# Lab notebook: an antibody Fv on a charged face of a GntR-type domain

The target is an HTH gntR-type domain-containing protein from an Actinomycetes bacterium. The chemical problem is a mixed surface: several acidic side chains crowd around small greasy patches, with arginines close by. A binder must answer the negative charge, fill the patches and keep its own positive charges away from the arginines.

Everything here, structures and outcomes alike, is computed by a prediction model; no assay has measured any of it.

Target sequence: MCAGQASAGYVDQVPREQLPPYLRVSADLRRKIEEGELLPGEQLPSLDRLAAEYNVSRATAQRAIKELASEGVIETRPRWGAFVAERRD

Starting Fv, heavy then light chain: VH: EVQLQQSGPELVKPGASVKISCKTSGYTSTTYGIYWVKQSLGKSLEWIGGNYSENGGATYKQFFKGKATLTVDKSSSTAYMELRSLTSEDSAVYYCARAGWISGKLKAFWGQGTSVTVSS VL: DIVMTQSQKFMSTSVGDRVSVTCKSSQNIFKALAWYQQKPGQSPKALIYSASRRFSGVPDHFTGSGSGTDFTLTISNVQSADLAEYFCQQLVQAPRTFGGGTKLEIK

Predicted starting complex, target first:
């Protein structure tokens, strides 16, 4: 079972305050994207800024980004960082 | 269906302040993701800033820092933009706008615009 | 700030023609570009996002293309209802700047 598929289902099944930190971060970023706070093609803040914003480690922020990338919600581009996916079907 | 309804036209004197409201109806969750745009007569659209966080965080274009203050009232689903120390250069139509994914499709919504006229 | 340039302020065309509105960014914005239509006296209406993807309900005769710094909105089989001003906007980073606009007139 892919971690992304399990994480998405897990997030829906538990209250947010009970989630592991990386799932809290990915869930909030997913909400921002869904609600238009972050728009298709927009560059996400750096890992350091995300870590500071959510009061988590850089590794936790990176794991949250990997989770969103596995779901197709964001796209990573080497040397450029993470971006909101430009297409969702 | 989602609508963004803005407050009515404002005719004000130089030096005054105005507070424009933008109420979201037909959308169930939040006033976040609202951004504001200025359009002076015969000119382009100018991005002012947006409210993107439940904690009241706002992002502004540098020129509008100190001119505009963006806030949200979650309980009434209303976003606000206050413009201070008005001059004739602030005369414009101001729009609120947002985008979001509804039924898997990206949709965009714009308010009807609020005309602000600053005259002596 | 990323500067968005629409070099043609005005364009004139005829019903049935094909017209292309151009937009250039001052730096790489990948495909993070939107196009808007504003008819006289109305609020802007979103046409295109991600450079080439139409918003729901936008007619097929609006086509977006480009990436990097050079972008084009093509209006094929122009109709009288396409009389409007067209704006591009970069979405890669705040401030989400707009181009200066291109007014399309129908002969």
């Amino acid at each position: 079972m892919c971690a992304g598929q399990a994480s998405a289902g897990y997030v829906d099944q538990v209250p947010r305050e009970q989630l592991p930190p990386y799932l809290r971060v990915s869930a909030d970023l997913r909400r921002k994207i869904e609600e238009g706070e972050l728009l298709p093609g927009e560059q996400l803040p750096s890992l350091d800024r995300l870590a500071a914003e959510y009061n988590v480690s850089r590794a936790t922020a990176q794991r949250a980004i990997k989770e969103l990338a596995s779901e197709g919600v964001i796209e990573t581009r080497p040397r450029w960082g993470a971006f909101v996916a430009e297409r969702r079907d | 269906e989602v609508q963004l309804q803005q407050s009515g036209p404002e005719l004000v004197k130089p030096g005054a302040s105005v507070k424009i409201s933008c109420k979201t109806s037909g959308y169930t969750s939040t006033t976040y993701g609202i951004y504001w745009v200025k359009q002076s007569l015969g000119k382009s659209l100018e991005w002012i800033g947006g409210n993107y966080s439940e904690n009241g965080g706002a992002t502004y274009k540098q020129f509008f820092k100190g001119k505009a203050t963006l806030t949200v009232d979650k309980s009434s689903s209303t976003a606000y933009m206050e413009l201070r120390s008005l001059t004739s250069e602030d005369s414009a139509v101001y729009y609120c706008a947002r985008a979001g994914w509804i039924s898997g499709k990206l949709k965009a919504f714009w308010g009807q615009g609020t005309s602000v006229t600053v005259s002596s | 700030d990323i500067v968005m340039t629409q070099s043609q302020k005005f364009m004139s065309t005829s019903v049935g023609d094909r017209v292309s509105v151009t937009c250039k960014s001052s730096q790489n914005i990948f495909k993070a570009l939107a196009w808007y239509q504003q008819k006289p006296g109305q609020s802007p209406k979103a046409l295109i996002y991600s450079a080439s993807r139409r918003f729901s309900g936008v007619p097929d005769h609006f086509t977006g293309s480009g990436s990097g710094t050079d972008f084009t909105l093509t209006i094929s089989n122009v109709q009288s209802a396409d009389l409007a001003e067209y704006f591009c906007q970069q979405l890669v980073q705040a401030p989400r700047t707009f181009g200066g606009g291109t007014k399309l007139e129908i002969k």

Residues are numbered sequentially along each chain. On the target, Glu34, Glu35, Glu37, Glu42 and Glu86 supply the acid; Leu39, Pro40, Trp80 and Phe83 supply the greasy surface; Arg31, Arg77, Arg87 and Arg88 supply the positive charge. In the starting model, light Arg96 pairs with Glu42, light Phe30 lies against Arg77, Trp80 and Phe83, and heavy Trp101 sits over Glu34 and Arg88.

## Trial 1: heavy position 32

The mutation is phenylalanine in place of heavy Tyr32, in CDR-H1. The tyrosine only grazes target Arg31, Glu35 and Glu37. If it is made, binding to the target is predicted to be better, and the mutation joins the parent sequence. Phe32 now rests on Arg31. Perhaps losing the polar hydroxyl suits a ring that makes no hydrogen bond here.

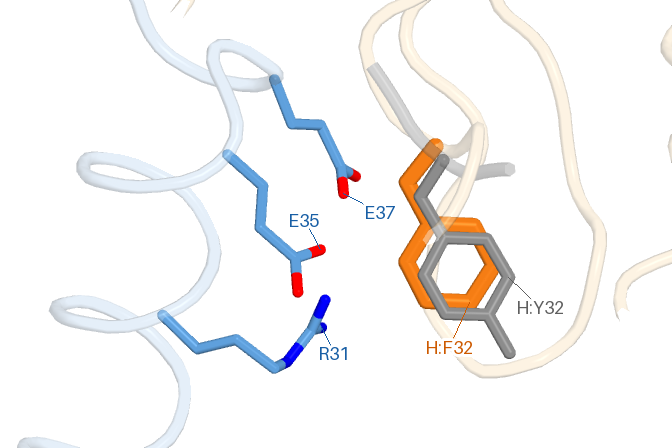
Heavy Tyr32 (gray) replaced by phenylalanine (orange), with target Arg31, Glu35 and Glu37 in blue. Throughout, dashed lines are the polar contacts of just the one model drawn; only those that persist from model to model count as bonds in the text.

## Trial 2: heavy positions 29 and 51

Two mutations go in together: isoleucine in place of heavy Ser29 (CDR-H1) and histidine in place of heavy Asn51 (CDR-H2). Ser29 has no lasting contact with the target; Asn51 brushes Glu37 and Glu42. The double variant looks, by prediction, like a worse binder than the parent sequence, which stays as it was. Neither new side chain finds a steady partner, though light Leu91 settles on Leu39. The contacts do not say which mutation costs more.

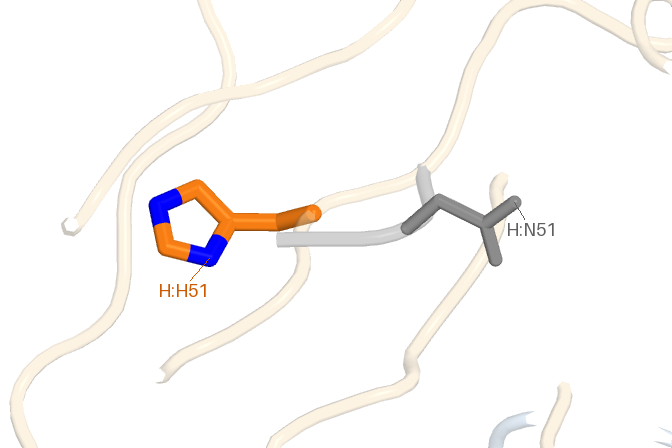
Histidine in place of heavy Asn51, the old binder laid onto the new pose; no target residue is close enough to be drawn.

## Trial 3: light positions 53 and 92

Isoleucine replaces light Arg53 (CDR-L2) and leucine replaces light Val92 (CDR-L3). Arg53 lies against target Arg87, like charge beside like charge. Val92 touches Phe83 and hydrogen-bonds, backbone to backbone, with Gln43. When you put both mutations into the binder, predicted affinity for the target rises, and both are carried forward. Ile53 still covers Arg87, and Leu92 keeps both of Val92's contacts. Removing the charge clash probably helps, but the two effects are not separated.

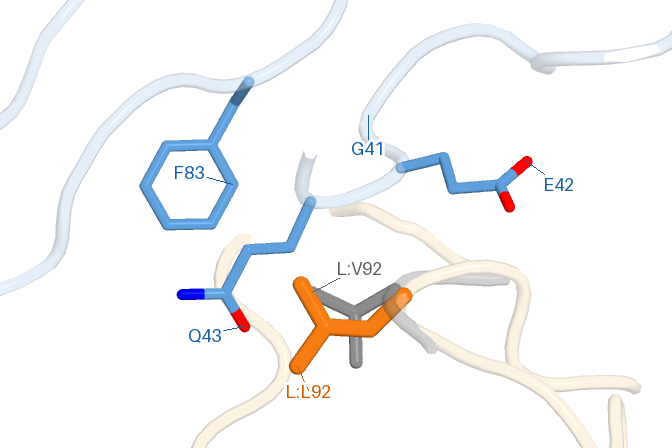
Leucine in place of light Val92, with target Gly41, Glu42, Gln43 and Phe83.

## Trial 4: light position 93

Asparagine takes the place of light Gln93, in CDR-L3, which just reaches target Gln43. It is this single mutation whose consequences are reported here: predicted binding holds, and the parent sequence is unchanged. Asn93 forms a hydrogen bond to Gln43. One polar side chain has replaced another, so the gain may be too small to matter.

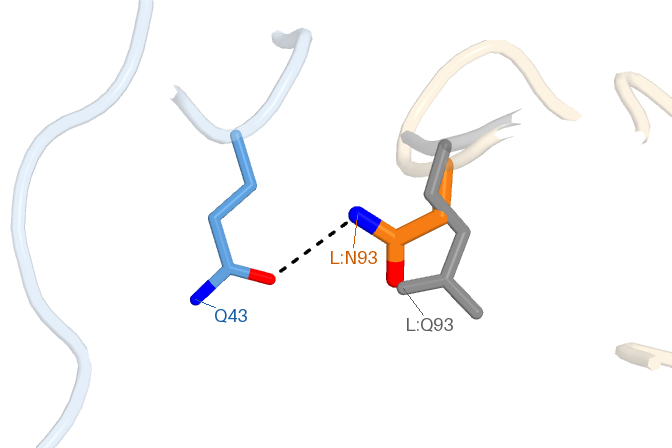
Asparagine in place of light Gln93, with target Gln43.

## Trial 5: heavy position 31 and light position 53

Valine replaces heavy Thr31 (CDR-H1), and phenylalanine replaces light Ile53. Thr31 has no steady contact; Ile53 covers target Arg87. Once both are in the sequence, affinity is predicted to be unchanged, and neither is kept. Phe53 covers Arg87 just as isoleucine did, while Val31 still touches nothing lasting. An uncharged, greasy residue of either shape seems tolerable at light 53.

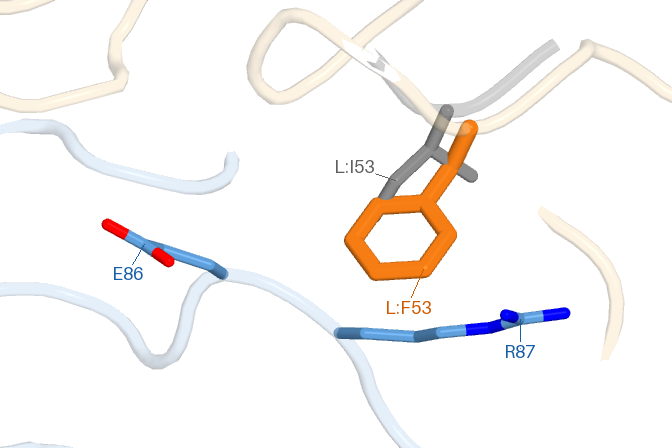
Phenylalanine in place of light Ile53, with target Glu86 and Arg87.

## Trial 6: heavy position 29 and light position 91

Consider histidine in place of heavy Ser29 together with arginine in place of light Leu91 (CDR-L3). Ser29 skims Glu35; Leu91 lightly meets Leu39, Pro40, Gly41 and Glu42. The pair tends to worsen predicted binding, and by a large margin, so the parent sequence stands. Yet His29 lies on Glu35, and Arg91 gains a salt bridge with Glu42. Elsewhere, heavy Trp101 loses its backbone hydrogen bond with Glu34 and heavy Arg98 its bond to the backbone of Glu35. Disruption of the heavy-chain contacts may outweigh the new charge pair.

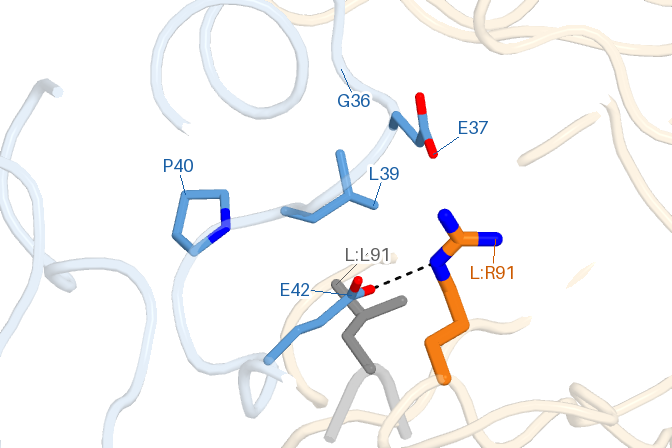
Arginine in place of light Leu91, with target Gly36, Glu37, Leu39, Pro40 and Glu42.

## Trial 7: light positions 30 and 49

Isoleucine replaces light Phe30 (CDR-L1), and glutamine replaces light Tyr49 (framework). Phe30 covers Arg77, Trp80 and Phe83; Tyr49 covers Pro40. If both are made, binding to the target is predicted to be much poorer, and neither is kept. The model settles on no reliable placement, so there are no new contacts to read. Losing two aromatic rings from greasy surface is a plausible cause, with the blame unassigned.

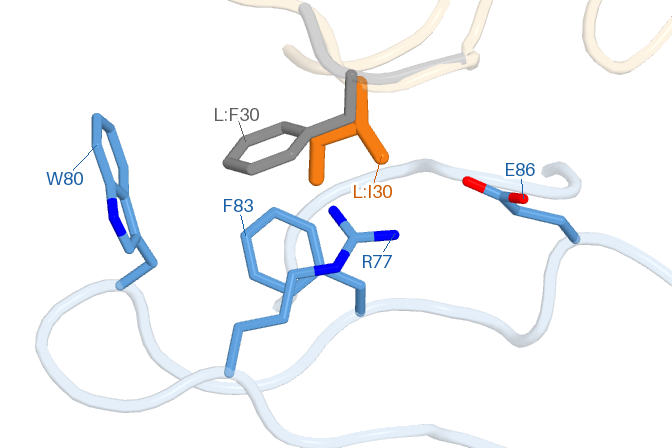
Isoleucine in place of light Phe30, laid onto the earlier design's pose, with target Arg77, Trp80, Phe83 and Glu86.

## Trial 8: heavy position 105 and light position 31

Arginine replaces heavy Lys105 (CDR-H3), which has no steady target contact, and asparagine replaces light Lys31 (CDR-L1), which lies against target Glu86. This double variant looks like a far worse binder than the parent sequence in the prediction, and is dropped. Asn31 does hydrogen-bond to Glu86, and heavy Thr31 gains a hydrogen bond to Glu35, but heavy Phe32 leaves Glu37. The lost positive charge opposite Glu86 may matter, though Arg105 has not been ruled out.

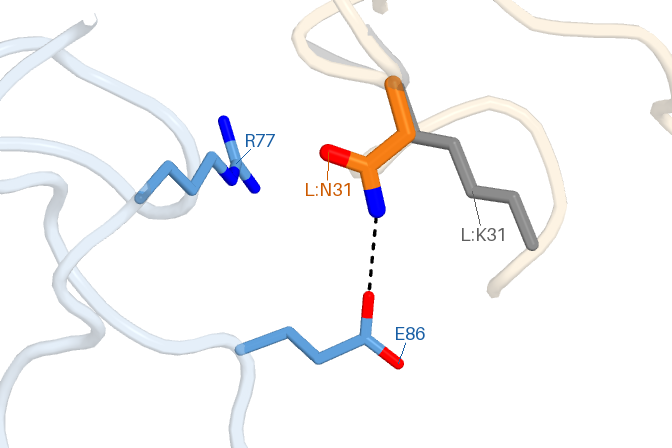
Asparagine in place of light Lys31, with target Arg77 and Glu86.

## Trial 9: light position 96

Asparagine replaces light Arg96, in CDR-L3. The arginine does three jobs: a salt bridge with Glu42, a hydrogen bond to the backbone of Glu37 and cover for Leu39. When you put this mutation into the binder, predicted affinity for the target falls steeply, and the parent sequence keeps its arginine. No dependable pose emerges for Asn96. Being short and uncharged, it cannot replace the salt bridge, the likeliest reason for the fall.

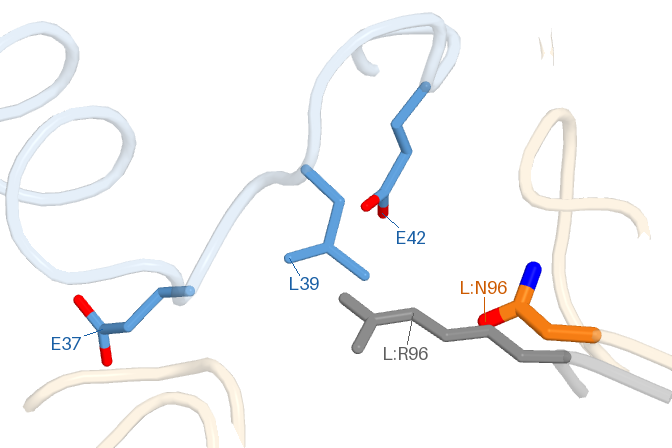
Asparagine in place of light Arg96, with target Glu37, Leu39 and Glu42.

## Trial 10: light positions 28 and 96

Glutamate replaces light Asn28 (CDR-L1), which slightly touches Trp80, and tyrosine replaces light Arg96, the partner of Glu42. It is this pair whose consequences are reported here: predicted binding worsens greatly, and the parent sequence stays. Again the model commits to no placement. Tyr96 offers size but no positive charge for Glu42, which fits the loss; what Glu28 adds to it is unknown.

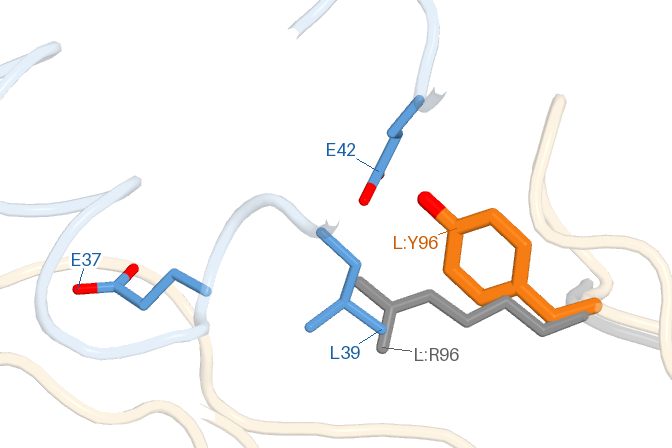
Tyrosine in place of light Arg96, laid onto the earlier design's pose, with target Glu37, Leu39 and Glu42.

## Trial 11: light position 31

Leucine replaces light Lys31, alone this time. The lysine rests against Glu86. Once leucine is in the sequence, affinity is predicted to be far lower, and the mutation is discarded. Leu31 hardly reaches Glu86. A greasy side chain has no charge to offer an acid, so the loss probably reflects the missing positive group.

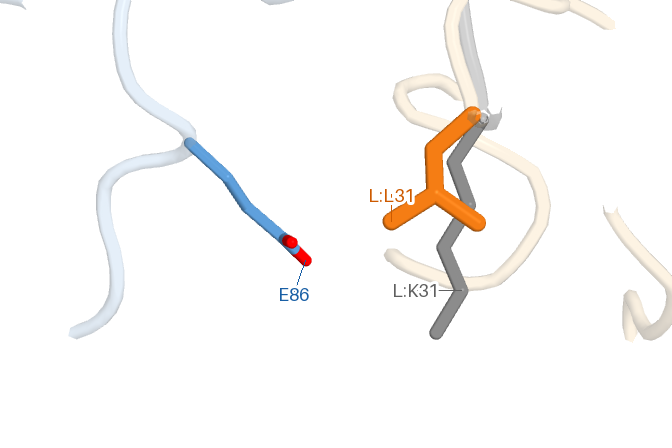
Leucine in place of light Lys31, with target Glu86.

## Trial 12: light positions 31 and 94

Consider arginine in place of light Lys31 together with lysine in place of light Ala94 (CDR-L3). Lys31 lies on Glu86; Ala94 has no steady contact. The pair tends to improve predicted binding, and both enter the parent sequence. Arg31 forms a salt bridge with Glu86. Lys94 forms one with Glu42 and hydrogen-bonds to the backbone of Glu37. Heavy Phe32 and Arg98 each lose a contact, but the added charge pairing probably outweighs that. The mutations' shares are not separated.

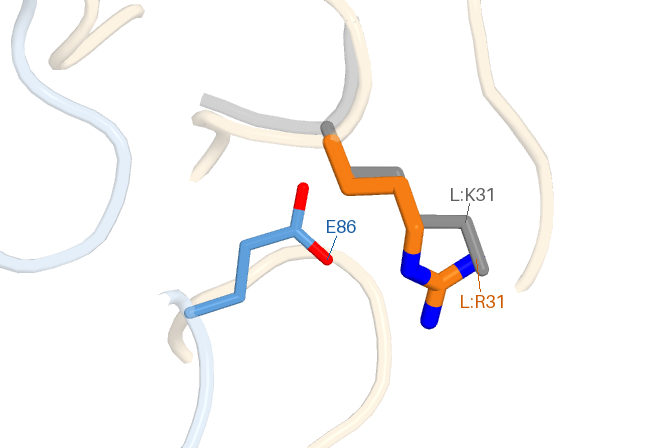
Arginine in place of light Lys31, with target Glu86.

## Trial 13: heavy position 33 and light position 31

Glutamate replaces heavy Gly33 (CDR-H1), and histidine replaces light Arg31. Gly33 touches Glu35 faintly; Arg31 holds its salt bridge with Glu86. If both are made, binding to the target is predicted to be comparable, and neither is kept. Glu33 gains a backbone-to-backbone hydrogen bond with Glu35, but its acid sits near that of Glu37. His31 keeps a hydrogen bond to Glu86 without the salt bridge. Gains and losses may cancel.

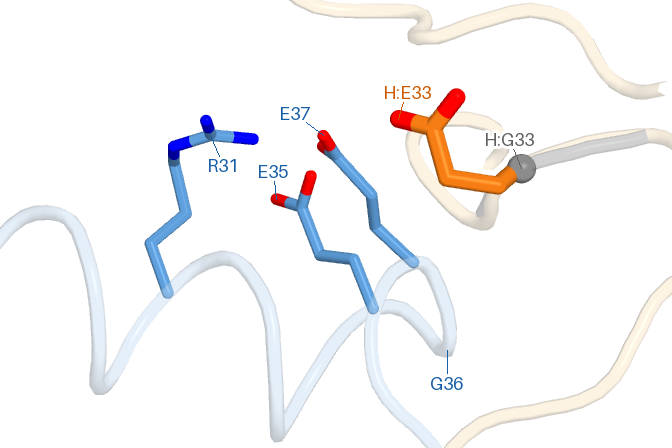
Glutamate in place of heavy Gly33, with target Arg31, Glu35, Gly36 and Glu37.

## Trial 14: heavy position 100 and light position 49

Proline replaces heavy Gly100 (CDR-H3), and asparagine replaces light Tyr49. Gly100 grazes Glu34, Glu35 and Gly36; Tyr49 covers Pro40. The double variant looks like a worse binder than the parent sequence, by prediction, and is set aside. Pro100 rests on Glu35, while Asn49 scarcely meets Pro40. The smaller, polar side chain gives that proline less cover, a possible cause, though Pro100 may contribute.

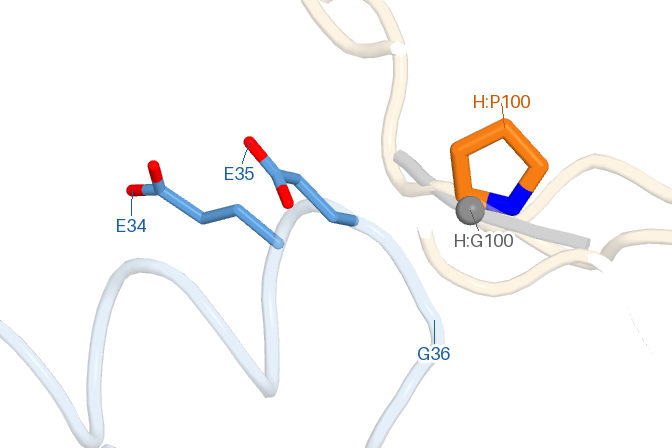
Proline in place of heavy Gly100, with target Glu34, Glu35 and Gly36.

## Trial 15: light positions 30 and 94

Glutamate replaces light Phe30, which covers Arg77, Trp80 and Phe83, and leucine replaces light Lys94, which pairs with Glu42. When you put both into the binder, predicted affinity for the target falls sharply, and the parent sequence is retained. No trustworthy pose is left to inspect. The pair removes an aromatic ring from a greasy patch and a positive charge from an acid; either loss could be responsible.

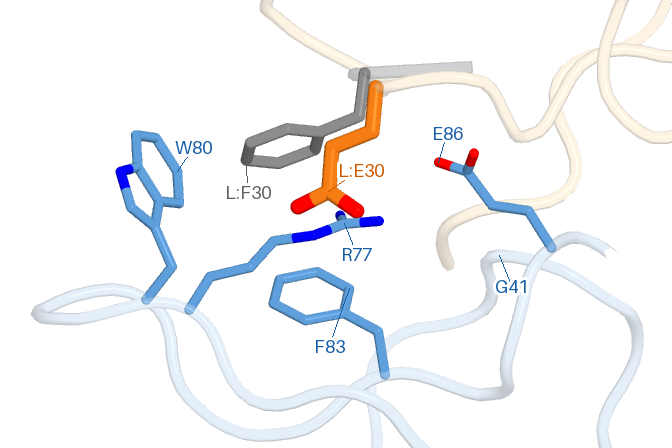
Glutamate in place of light Phe30, laid onto the earlier design's pose, with target Gly41, Arg77, Trp80, Phe83 and Glu86.

## Trial 16: light positions 28 and 50

Leucine replaces light Asn28, near Trp80, and arginine replaces light Ser50 (CDR-L2), which lies on Glu86 and hydrogen-bonds to its backbone. It is this pair whose consequences are reported here: predicted binding worsens severely, and neither mutation is kept. Leu28 covers Trp80 and Arg50 makes a salt bridge with Glu86, but light Arg31 loses its own. The new arginine may simply compete for the same acid.

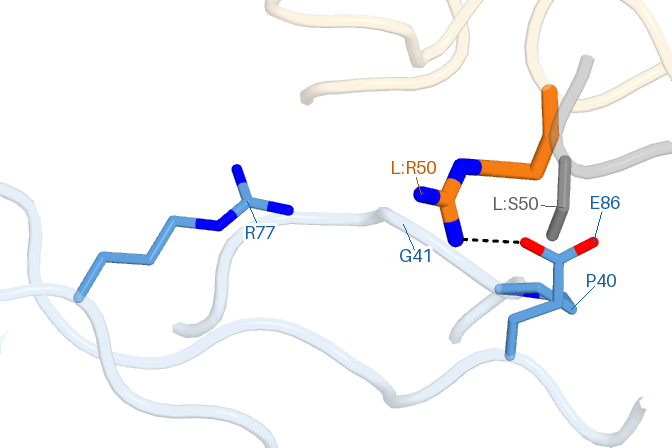
Arginine in place of light Ser50, with target Pro40, Gly41, Arg77 and Glu86.

## Trial 17: light position 50

Asparagine replaces light Ser50, alone. Once it is in the sequence, affinity is predicted to be lower, and serine stays. Asn50 keeps the hydrogen bond to the backbone of Glu86 and adds contact with Pro40; heavy Glu54 even gains a salt bridge with Arg31. Heavy Trp101 loses its backbone hydrogen bond with Glu34. On balance, the contacts do not clearly explain the drop.

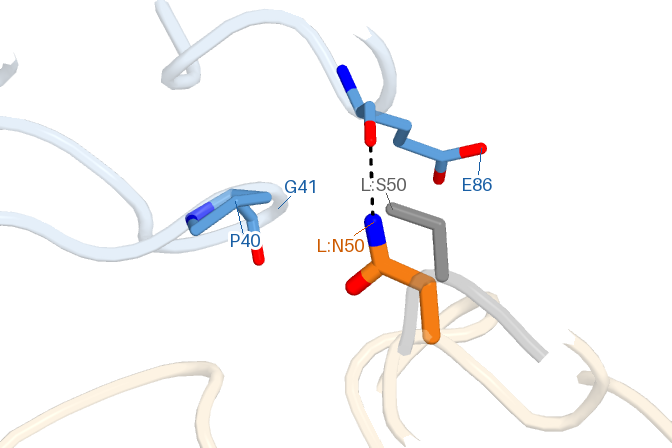
Asparagine in place of light Ser50, with target Pro40, Gly41 and Glu86.

## The best design

The overall best is the parent sequence set in Trial 12, with heavy Phe32 and light Arg31, Ile53, Leu92 and Lys94. It is predicted to bind far better than the starting Fv.

Final Fv, heavy then light chain: VH: EVQLQQSGPELVKPGASVKISCKTSGYTSTTFGIYWVKQSLGKSLEWIGGNYSENGGATYKQFFKGKATLTVDKSSSTAYMELRSLTSEDSAVYYCARAGWISGKLKAFWGQGTSVTVSS VL: DIVMTQSQKFMSTSVGDRVSVTCKSSQNIFRALAWYQQKPGQSPKALIYSASIRFSGVPDHFTGSGSGTDFTLTISNVQSADLAEYFCQQLLQKPRTFGGGTKLEIK

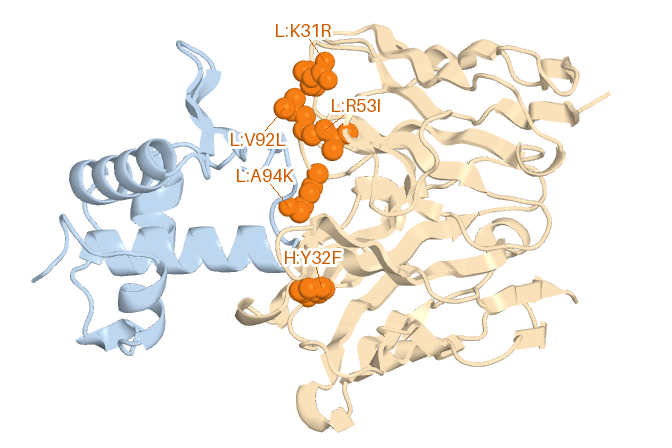
The whole final complex, target pale blue and binder pale orange, with side chains that differ from the start as orange spheres.

## What this target wants from a binder

The predictions favor positive charge placed exactly where the target is acidic. Light Arg96, facing Glu42, is the clearest case: asparagine alone fails badly there, and tyrosine fails in company. Light 31, facing Glu86, favors lysine or arginine; leucine alone is much worse, while histidine holds only alongside another mutation. Lysine at light 94 appears useful beside Glu42, but was never tested alone.

Greasy surface calls for matching cover. Aromatic residues at light 30 and 49 look worth keeping, over Trp80 and Phe83 and over Pro40, although each was changed only in pairs. Light 53, beside Arg87, accepts isoleucine or phenylalanine, and leucine at light 92 suits Phe83. Phenylalanine at heavy 32 is favored on its own evidence.

The predictions advise against extra positive charge at light 91 or 50, even where it finds an acid, with the caution that both arginines came with partners. Small serine at light 50 is preferred to asparagine. A new salt bridge is no guarantee of a better binder: what the rest of the interface gives up counts too.